Student: The target is a RidA family protein from Pseudomonadota: MRVGNTVYLAAQTPVVPETNEVAEGGFEGQLHQTFRNLRAMAQACDCTLANVVQVTVYITDISKFGTMNSIMAEYFPQPYPARTTVGAASLARGTMVAIDAILALPD

The starting binder is a nanobody of 119 residues: QVQLQESGGGLVQAGGSLRLSCAASGSTFRVFSMGWYRQAPGKLRELVAAITRRGGTEYADSVKGRFTISRDNAKNTVYLQMNSLKAEDTAVYYCNALILQDGLAEWYWGQGTQVTVSS

Predicted structure:
């Protein structure tokens, strides 16, 4: 394992880049936007979401866990990254989800 | 702390050219993608052009053939050569970059530079 090829990606939020506003559509809309933002950041590293090895998903409503699983599967190919899901009391800007990720740069 | 600084904006007549520059400066860092976005009054902010560290480019359809993005990796600087300018190119142009520092990759944004194309 190469230690110097690991990059932490700044936490992604459900902010729409074009408007700088929180995405509409409740939890589902916010989660989709957050995954799109994460995908865009991976692409900016000349990578894809397949290069993500670990995610931490912060949600304010833990009852959304099943929905989170279903939507995540739309963005990540198998094998899925290691995942920790954390219930948070609140998130910045009153958002419902944020995602930290660790990216392994290819050789 | 890393900062992005834009230059090269201004007033130009339709059909003219401008070259925008944006340089990253600060303590030890590595720059992945760099790019330009623009926002005209009453419009959404849109991607204009982006370039990866390896030189892969992306352009908005509205600027293809007229604008060219390039970068100097040694200077951590991105350029936007804007030719055949039209009134609809009038906007504030923002530089952005994905920058790795201390193991963390984050998006950084410039303050914006005004480009005004007169008819």
């Amino acid at each position: 394992m190469r230690v110097g090829n690991t990059v932490y990606l700044a936490a992604q939020t459900p902010v729409v880049p074009e408007t700088n506003e929180v995405a509409e559509g409740g939890f589902e809309g916010q989660l989709h936007q957050t995954f799109r933002n994460l995908r865009a950041m991976a692409q900016a590293c000349d990578c894809t979401l397949a290069n993500v090895v670990q995610v931490t998903v912060y949600i304010t409503d833990i009852s959304k866990f099943g929905t989170m699983n279903s939507i995540m599967a739309e963005y990540f190919p198998q094998p899925y990254p290691a995942r920790t899901t954390v219930g948070a009391a609140s998130l910045a800007r009153g958002t419902m989800v944020a995602i930290d990720a660790i990216l392994a740069l290819p050789d | 702390q890393v900062q992005l600084q834009e230059s090269g904006g201004g007033l130009v007549q339709a059909g003219g050219s401008l070259r925008l520059s944006c340089a990253a400066s600060g303590s030890t860092f590595r720059v992945f993608s760099m790019g330009w976005y623009r926002q005209a009054p009453g419009k959404l902010r849109e991607l204009v052009a982006a370039i990866t560290r390896r030189g892969g480019t992306e352009y908005a359809d509205s600027v293809k053939g007229r604008f060219t993005i390039s970068r100097d990796n040694a200077k951590n600087t991105v350029y936007l050569q804007m030719n055949s300018l039209k009134a609809e190119d009038t906007a504030v142009y923002y530089c952005n970059a994905l920058i790795l520092q201390d193991g963390l990759a984050e998006w950084y944004w410039g303050q914006g530079t005004q480009v005004t194309v007169s008819s």

How does it sit on the target?

Tutor: None of these binders has been made or tested, so all structures and outcomes are predictions. Numbering is sequential along each chain, with no antibody scheme.

The binder's CDR3 loop lies along a target strand, where Gly103 and Ala105 form backbone hydrogen bonds with target Tyr8, and Ala105 also with target Ala10. Binder Leu98 and Trp107 rest on Met41 and Ala44 of a target helix. In CDR1, Phe32 covers target Cys45 and Leu105, while CDR2's Thr52 meets target Asp46. Framework Arg45 bonds to the target's backbone at Pro17 and Glu18. This design is our first reference.

Student: I'm considering ordering Leu98→Ile + Leu100→Ser + Leu104→Pro. Does it bind better or worse than the reference?

Tutor: Far worse, by prediction. In CDR3, Ile98 adds a contact with target Cys45 and Pro104 one with target Leu9, but the small, polar Ser100 gives up leucine's packing against target Val7. Binder Ser33 and Arg45 each lose a backbone hydrogen bond, and binder Arg30 comes near the like-charged target Arg2. The added packing apparently cannot cover those costs.

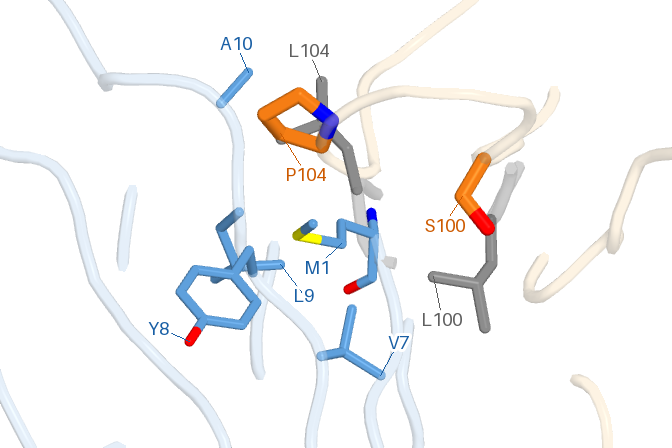
Leu104→Pro and Leu100→Ser, with old side chains gray and new ones orange, beside target Met1, Val7, Tyr8, Leu9 and Ala10 in blue. The close-ups each come from a single predicted structure, whose polar contacts are dashed; only those that persist from model to model count as bonds in the text.

Student: If I drop Gly56→Thr + Gln101→Leu + Asp102→Arg from the panel, do I miss a better binder?

Tutor: No, predicted binding declines sharply. Position 56 in CDR2 and positions 101 and 102 in CDR3 have no steady target contact in the reference, and the variant cannot be placed reliably, so contacts don't explain the decline.

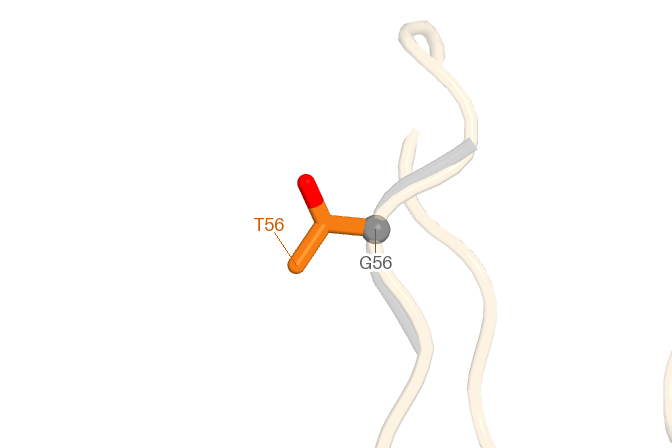
Gly56→Thr laid onto the reference pose, with no target residue near enough to draw.

Student: Would Leu104→Phe + Ala105→Ile + Trp107→Ala strengthen the grip?

Tutor: No, the modelled grip is much weaker, with no dependable pose. In the reference, these CDR3 residues hold both the target strand around Tyr8 and the helix at Met41 and Ala44. Removing the tryptophan ring while adding bulk along the strand plausibly disturbs both patches.

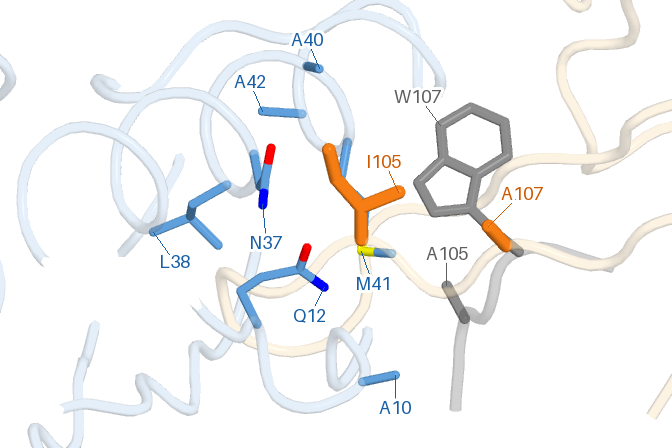
Ala105→Ile and Trp107→Ala overlaid on the reference pose, near target Ala10, Gln12, Ala40 and Met41.

Student: Is Arg30→Phe + Arg53→Asn + Gln101→Leu better or worse than the reference?

Tutor: Better; predicted binding improves, and this becomes the reference. In CDR1, Arg30 only grazes target Leu105, and Phe30 has no steady contact. Position 53 brushes target Asp46 either way, and position 101 stays free. Elsewhere, the backbone of binder Arg54 gains a hydrogen bond to Asp46, while binder Ser33 loses its bond to target Ala44. The benefit may be indirect, since the swapped residues' own contacts don't account for it.

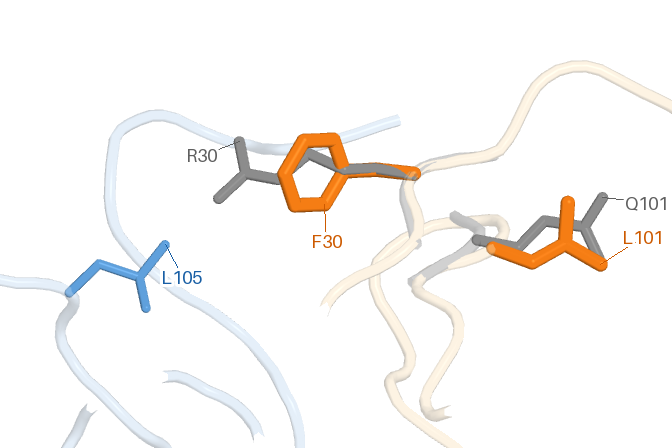
Arg30→Phe and Gln101→Leu, shown with target Leu105.

Student: Would skipping Ser33→Arg + Thr52→Ile + Asp102→Tyr mean missing a better binder?

Tutor: No, it is expected to bind worse. Arg33 rests on target Ala44 as serine does, and position 102 stays out of contact. In this reference Thr52 hydrogen-bonds to target Asp46, whereas isoleucine has no hydroxyl and hardly reaches it. Binder Arg54 loses its hold on Asp46 too, suggesting that this carboxylate needs polar partners.

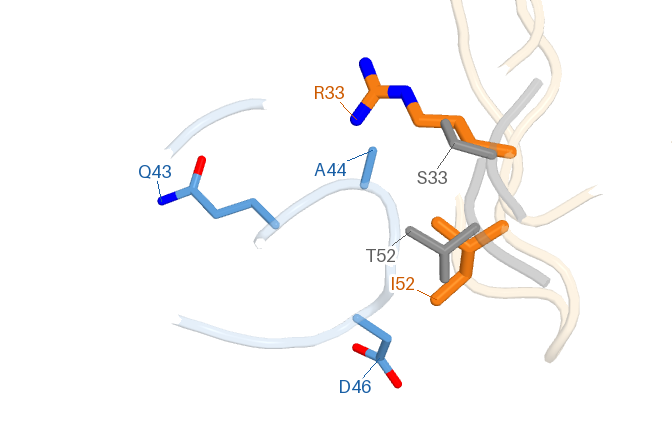
Thr52→Ile and Ser33→Arg beside target Gln43, Ala44 and Asp46.

Student: Does Phe32→Leu + Thr52→Gln + Trp107→Arg tighten the hold?

Tutor: No, computed binding is far weaker, and no trustworthy pose emerges. The swaps replace the ring lying on target Val7, Cys45 and Leu105, the hydroxyl bonded to target Asp46, and the ring on the target helix. A charged arginine probably suits the nonpolar target Met41 and Ala44 poorly, though its share cannot be separated.

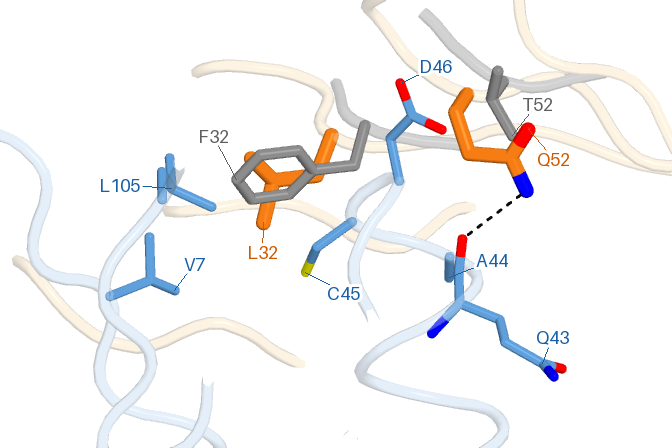
Thr52→Gln and Phe32→Leu with target Val7, Cys45, Asp46 and Leu105.

Student: Suppose I order Arg54→Lys + Gly56→Thr + Thr57→Ile. Does binding rise or fall?

Tutor: It is predicted to rise, and all three CDR2 swaps enter the reference. Where glycine makes no steady contact, Thr56 hydrogen-bonds to target Asp46. Lys54 still lies against Asp46, though without Arg54's backbone bond, and position 57 remains off the target. Another hydroxyl for the carboxylate is a plausible reason, but no design isolates it.

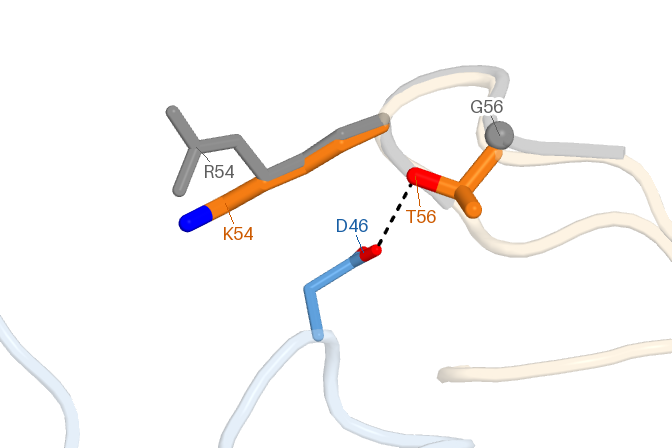
Arg54→Lys and Gly56→Thr around target Asp46.

Student: Am I passing over a better binder if I omit Leu98→Phe + Gly103→Leu + Leu104→Arg?

Tutor: No, modelled binding falls steeply, leaving the pose uncertain. In the reference, Leu98 fits against target Met41 and Ala44, Gly103 bonds to target Tyr8, and Leu104 lies on target Tyr8 and Ala10. Extra bulk and charge may keep CDR3 from settling there.

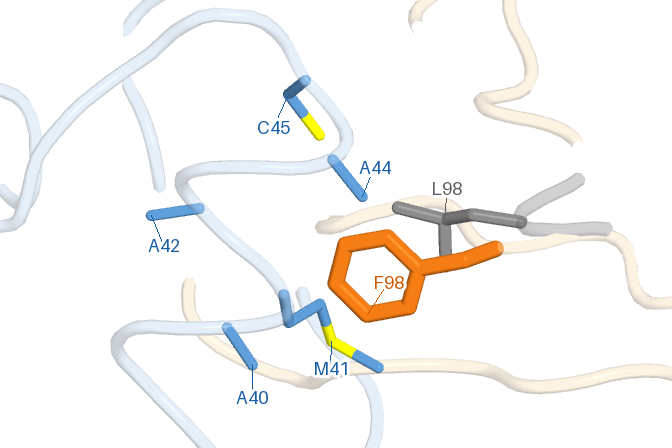
Leu98→Phe placed on the reference pose, near target Ala40, Met41, Ala44 and Cys45.

Student: Would Thr28→Ser + Glu58→Asn + Asp102→Arg strengthen binding?

Tutor: Yes, predicted binding strengthens, making this the reference. These positions, one in each CDR, have no steady target contact before or after, so contacts offer no explanation. The binder loses two negative charges and gains a positive one, which might matter at a distance. It now carries Thr56, Leu101 and Arg102, the trio that fares so poorly on the starting design, so the surrounding sequence evidently matters.

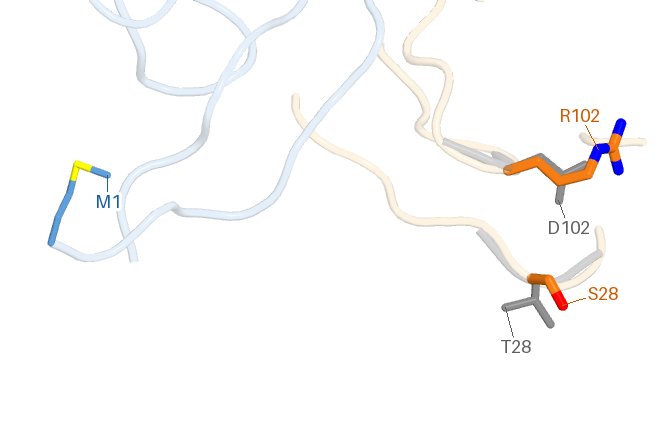
Thr28→Ser and Asp102→Arg, shown with target Met1.

Student: How does Lys54→Arg + Ala105→Leu + Trp107→Tyr compare with that reference?

Tutor: It is predicted to bind far worse. Arg54 touches target Asp46 as lysine does. The binder's new Leu105 keeps its backbone bonds and adds contact with target Leu9. However, Tyr107 reaches only target Met41, where tryptophan also covers Ala44, and binder Phe32 cedes target Val7 to binder Leu100. Thinner coverage of the helix may contribute.

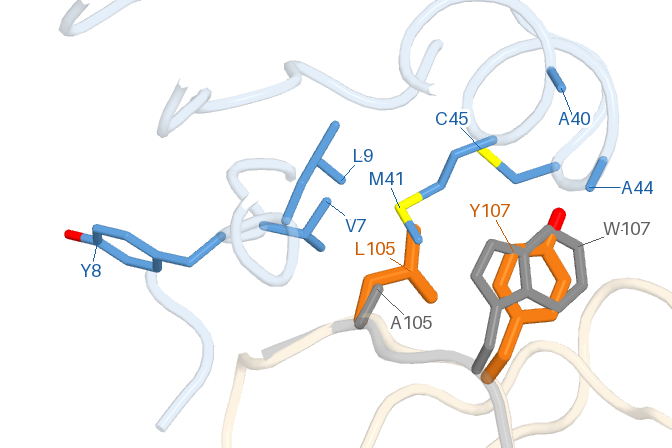
Ala105→Leu and Trp107→Tyr with target Tyr8, Leu9, Met41 and Ala44.

Student: If Phe32→Met + Ala105→Lys + Glu106→Asp comes off the panel, do I lose an improvement?

Tutor: No, expected binding drops greatly, and the binder finds no convincing placement. Methionine replaces the ring on target Val7, Cys45 and Leu105, lysine puts a long, charged side chain where the backbones pair, and aspartate shortens the residue resting on target Ala10. Any of these could contribute.

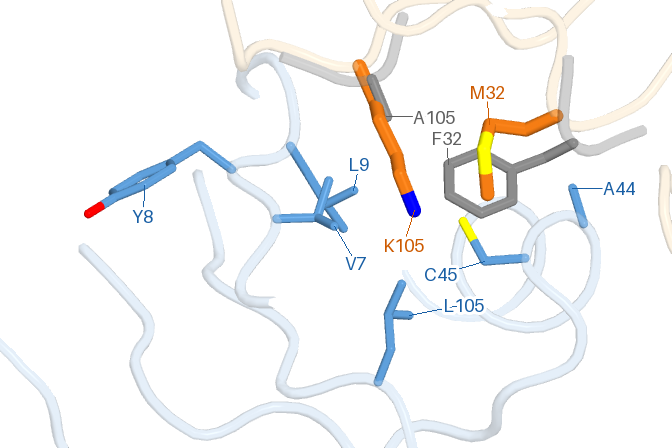
Ala105→Lys and Phe32→Met near target Val7, Tyr8, Leu9, Cys45 and Leu105.

Student: Would Phe32→Leu + Thr56→Arg + Leu100→Gly give a firmer grip?

Tutor: No, the computed grip is far weaker. Arg56 trades threonine's hydrogen bond for a salt bridge with target Asp46 and a bond to the backbone of target Gln43. But Leu32 only skims target Ala44 and Cys45, abandoning phenylalanine's packing, and Gly100 loses a light touch on target Val7. Attractive polar contacts seem unable to make up for lost hydrophobic ones here.

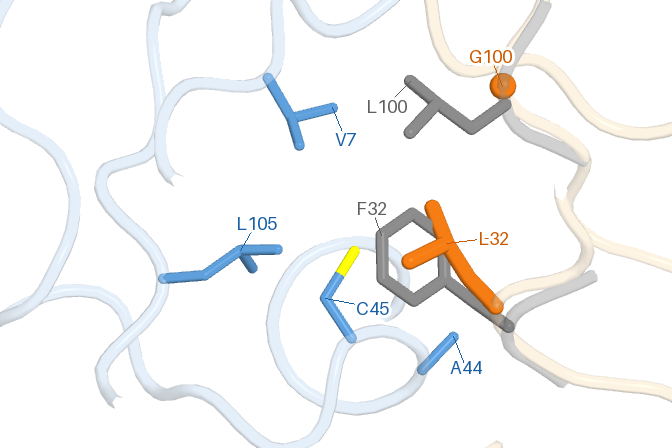
Phe32→Leu and Leu100→Gly beside target Val7, Ala44, Cys45 and Leu105.

Student: I'm weighing Thr52→Asn + Thr56→Asp + Gly103→Ile. Better or worse?

Tutor: Much worse, in the prediction. Both threonines' hydrogen bonds to target Asp46 disappear: Asn52 scarcely meets it, and Asp56 sets one negative charge beside another, which probably repels. Ile103 keeps the backbone bond to target Tyr8 and adds packing there, while binder Phe32 loses target Val7.

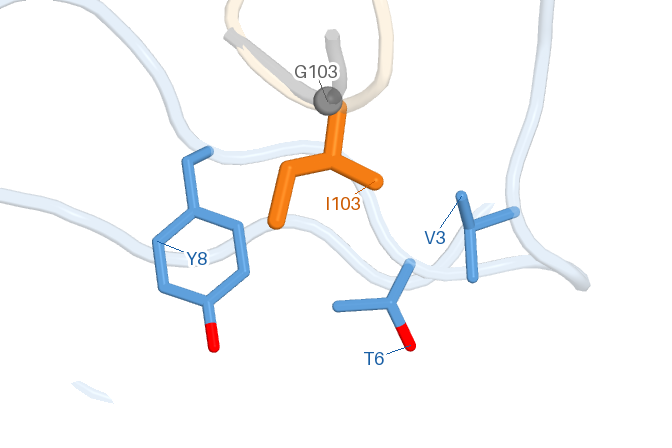
Gly103→Ile with target Val3, Thr6 and Tyr8.

Student: Would leaving out Ser33→Thr + Thr52→Arg + Lys54→Pro cost me a better binder?

Tutor: No, predicted binding is far poorer. Thr33 gains a hydrogen bond to the backbone of target Ala44, and Arg52 bonds to target Gln43's backbone and forms a salt bridge with target Asp46. Yet Pro54 loses lysine's contact with Asp46, and binder Thr56 loses its bond to it. A long arginine and a rigid proline may disrupt how CDR2 surrounds that residue.

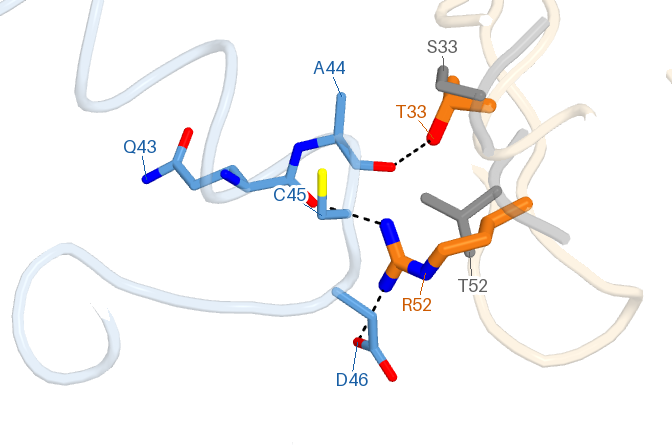
Thr52→Arg and Ser33→Thr beside target Gln43, Ala44, Cys45 and Asp46.

Student: Does Phe32→Leu + Leu100→Arg + Leu104→Ile strengthen the hold?

Tutor: No, the modelled hold weakens. Arg100 exchanges a faint contact with target Val7 for a hydrogen bond to the backbone of target Thr6. Meanwhile Ile104 keeps target Ala10 but loses Tyr8, and Leu32 merely brushes target Val7, Ala44 and Cys45. Leucine again appears too small to replace the ring.

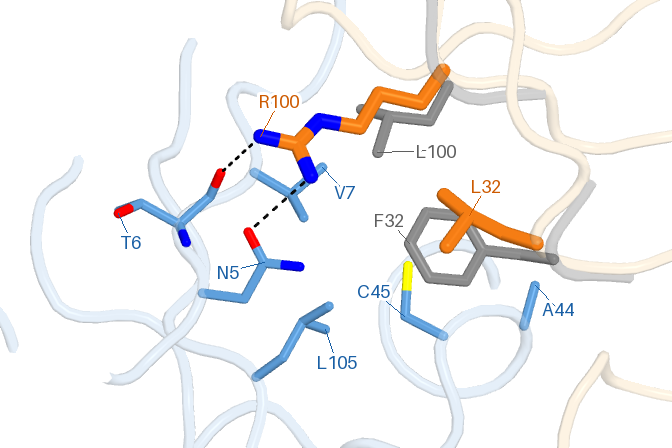
Phe32→Leu and Leu100→Arg near target Thr6, Val7, Ala44, Cys45 and Leu105.

Student: Does Thr52→His + Leu98→Trp + Gly103→Trp bind better or worse than the reference?

Tutor: Far worse, as computed, and without a reliable pose. Rings replace three smaller residues that sit against target Asp46, the helix at Met41 and Ala44, and the strand at Tyr8, respectively. Crowding is a reasonable guess, but there are no dependable new contacts to confirm it.

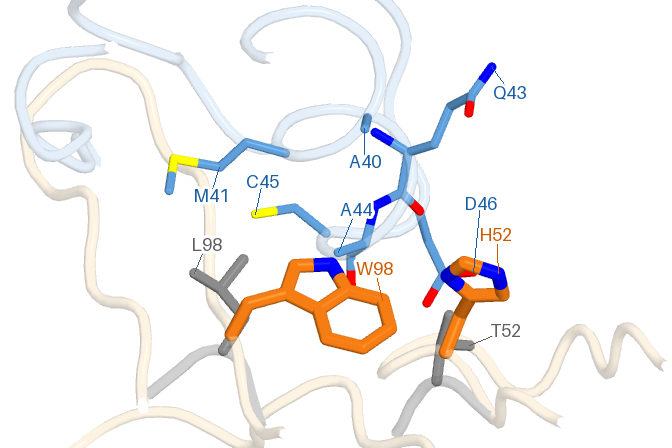
Leu98→Trp and Thr52→His laid onto the reference pose, by target Met41, Ala44, Cys45 and Asp46.

Student: If I set aside Phe32→Trp + Ala105→Tyr + Glu106→Trp, am I missing a better binder?

Tutor: No, predicted binding declines heavily, and the placement is unresolved. The reference already has Phe32 against target Val7, Cys45 and Leu105, Ala105 paired with the target backbone, and Glu106 on target Ala10. Three larger aromatic side chains may not fit where the chains approach so closely.

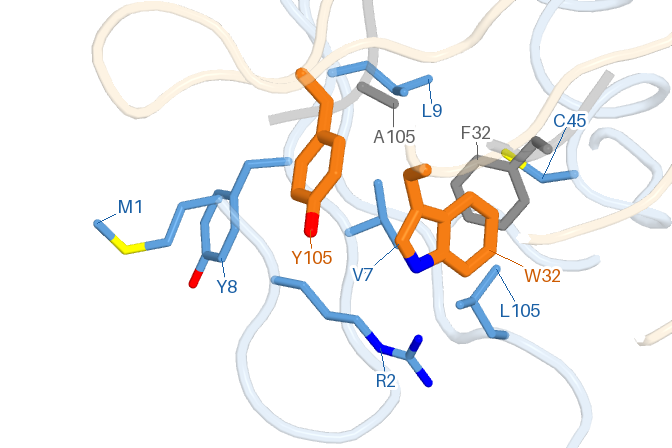
Ala105→Tyr and Phe32→Trp with target Val7, Tyr8, Leu9, Cys45 and Leu105.

Student: Would Ser33→Val + Gly103→Leu + Trp107→Phe improve the grip?

Tutor: No, it is expected to be much weaker. Val33 still rests on target Ala44, and Leu103 adds packing on target Tyr8 while keeping the backbone bond. But Phe107, like tyrosine, covers target Met41 and misses Ala44. Binder Thr52 also loses Ala44 and its bond to target Asp46, and Phe32 loses target Val7, which suggests a disturbance across several loops.

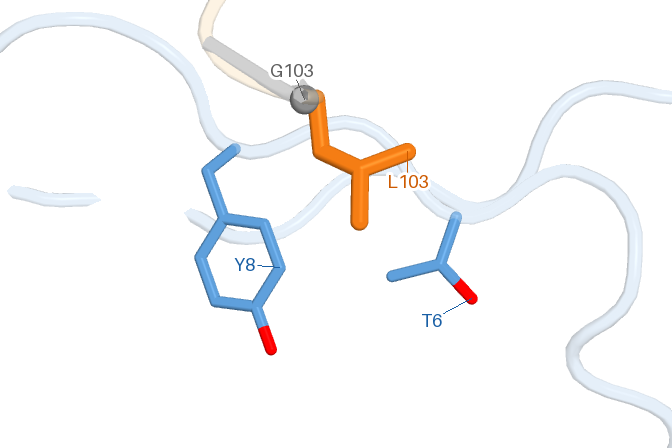
Gly103→Leu beside target Thr6 and Tyr8.

Student: Which design comes out best overall?

Tutor: The current reference, with Thr28→Ser + Arg30→Phe + Arg53→Asn + Arg54→Lys + Gly56→Thr + Thr57→Ile + Glu58→Asn + Gln101→Leu + Asp102→Arg. It is predicted to bind far better than the start, with a confidently modelled interface. Its sequence is: QVQLQESGGGLVQAGGSLRLSCAASGSSFFVFSMGWYRQAPGKLRELVAAITNKGTINYADSVKGRFTISRDNAKNTVYLQMNSLKAEDTAVYYCNALILLRGLAEWYWGQGTQVTVSS

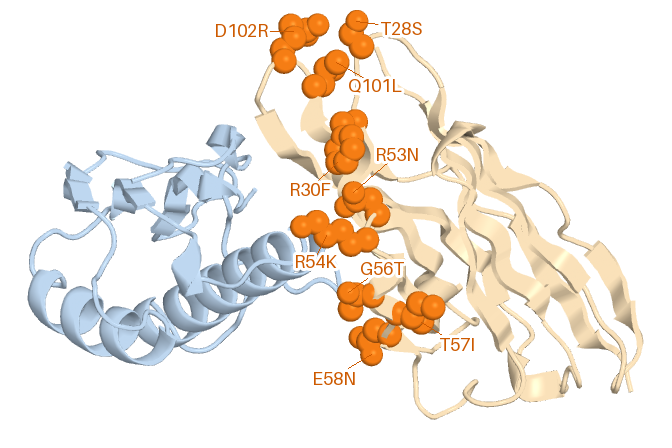
The final complex, with the target pale blue, the binder pale orange and side chains that differ from the start as orange spheres.

Student: So what does this target want from a binder?

Tutor: The swaps come in threes, so preferences at single positions are inferences. On the hydrophobic surface, the predictions favor binder Phe32 against target Val7, Cys45 and Leu105, with binder Leu98 and the broad ring of Trp107 over target Met41 and Ala44. Along target Tyr8 to Ala10, they favor backbone pairing through the binder's small Gly103 and Ala105, with Leu104 and Glu106 packing alongside. Around target Asp46, they favor the short hydroxyl side chains of binder Thr52 and Thr56, with Lys54 nearby. Framework Leu44 and Arg45 hold the target loop around Glu18, though no swap probes them.

The predictions disfavor designs that shrink the rings at binder positions 32 and 107, add bulk at 103 or 105, replace Thr52, or put an acid beside target Asp46, even when new contacts appear elsewhere. The designs they favor leave the central contacts' residues in place and vary the edge of the interface and beyond.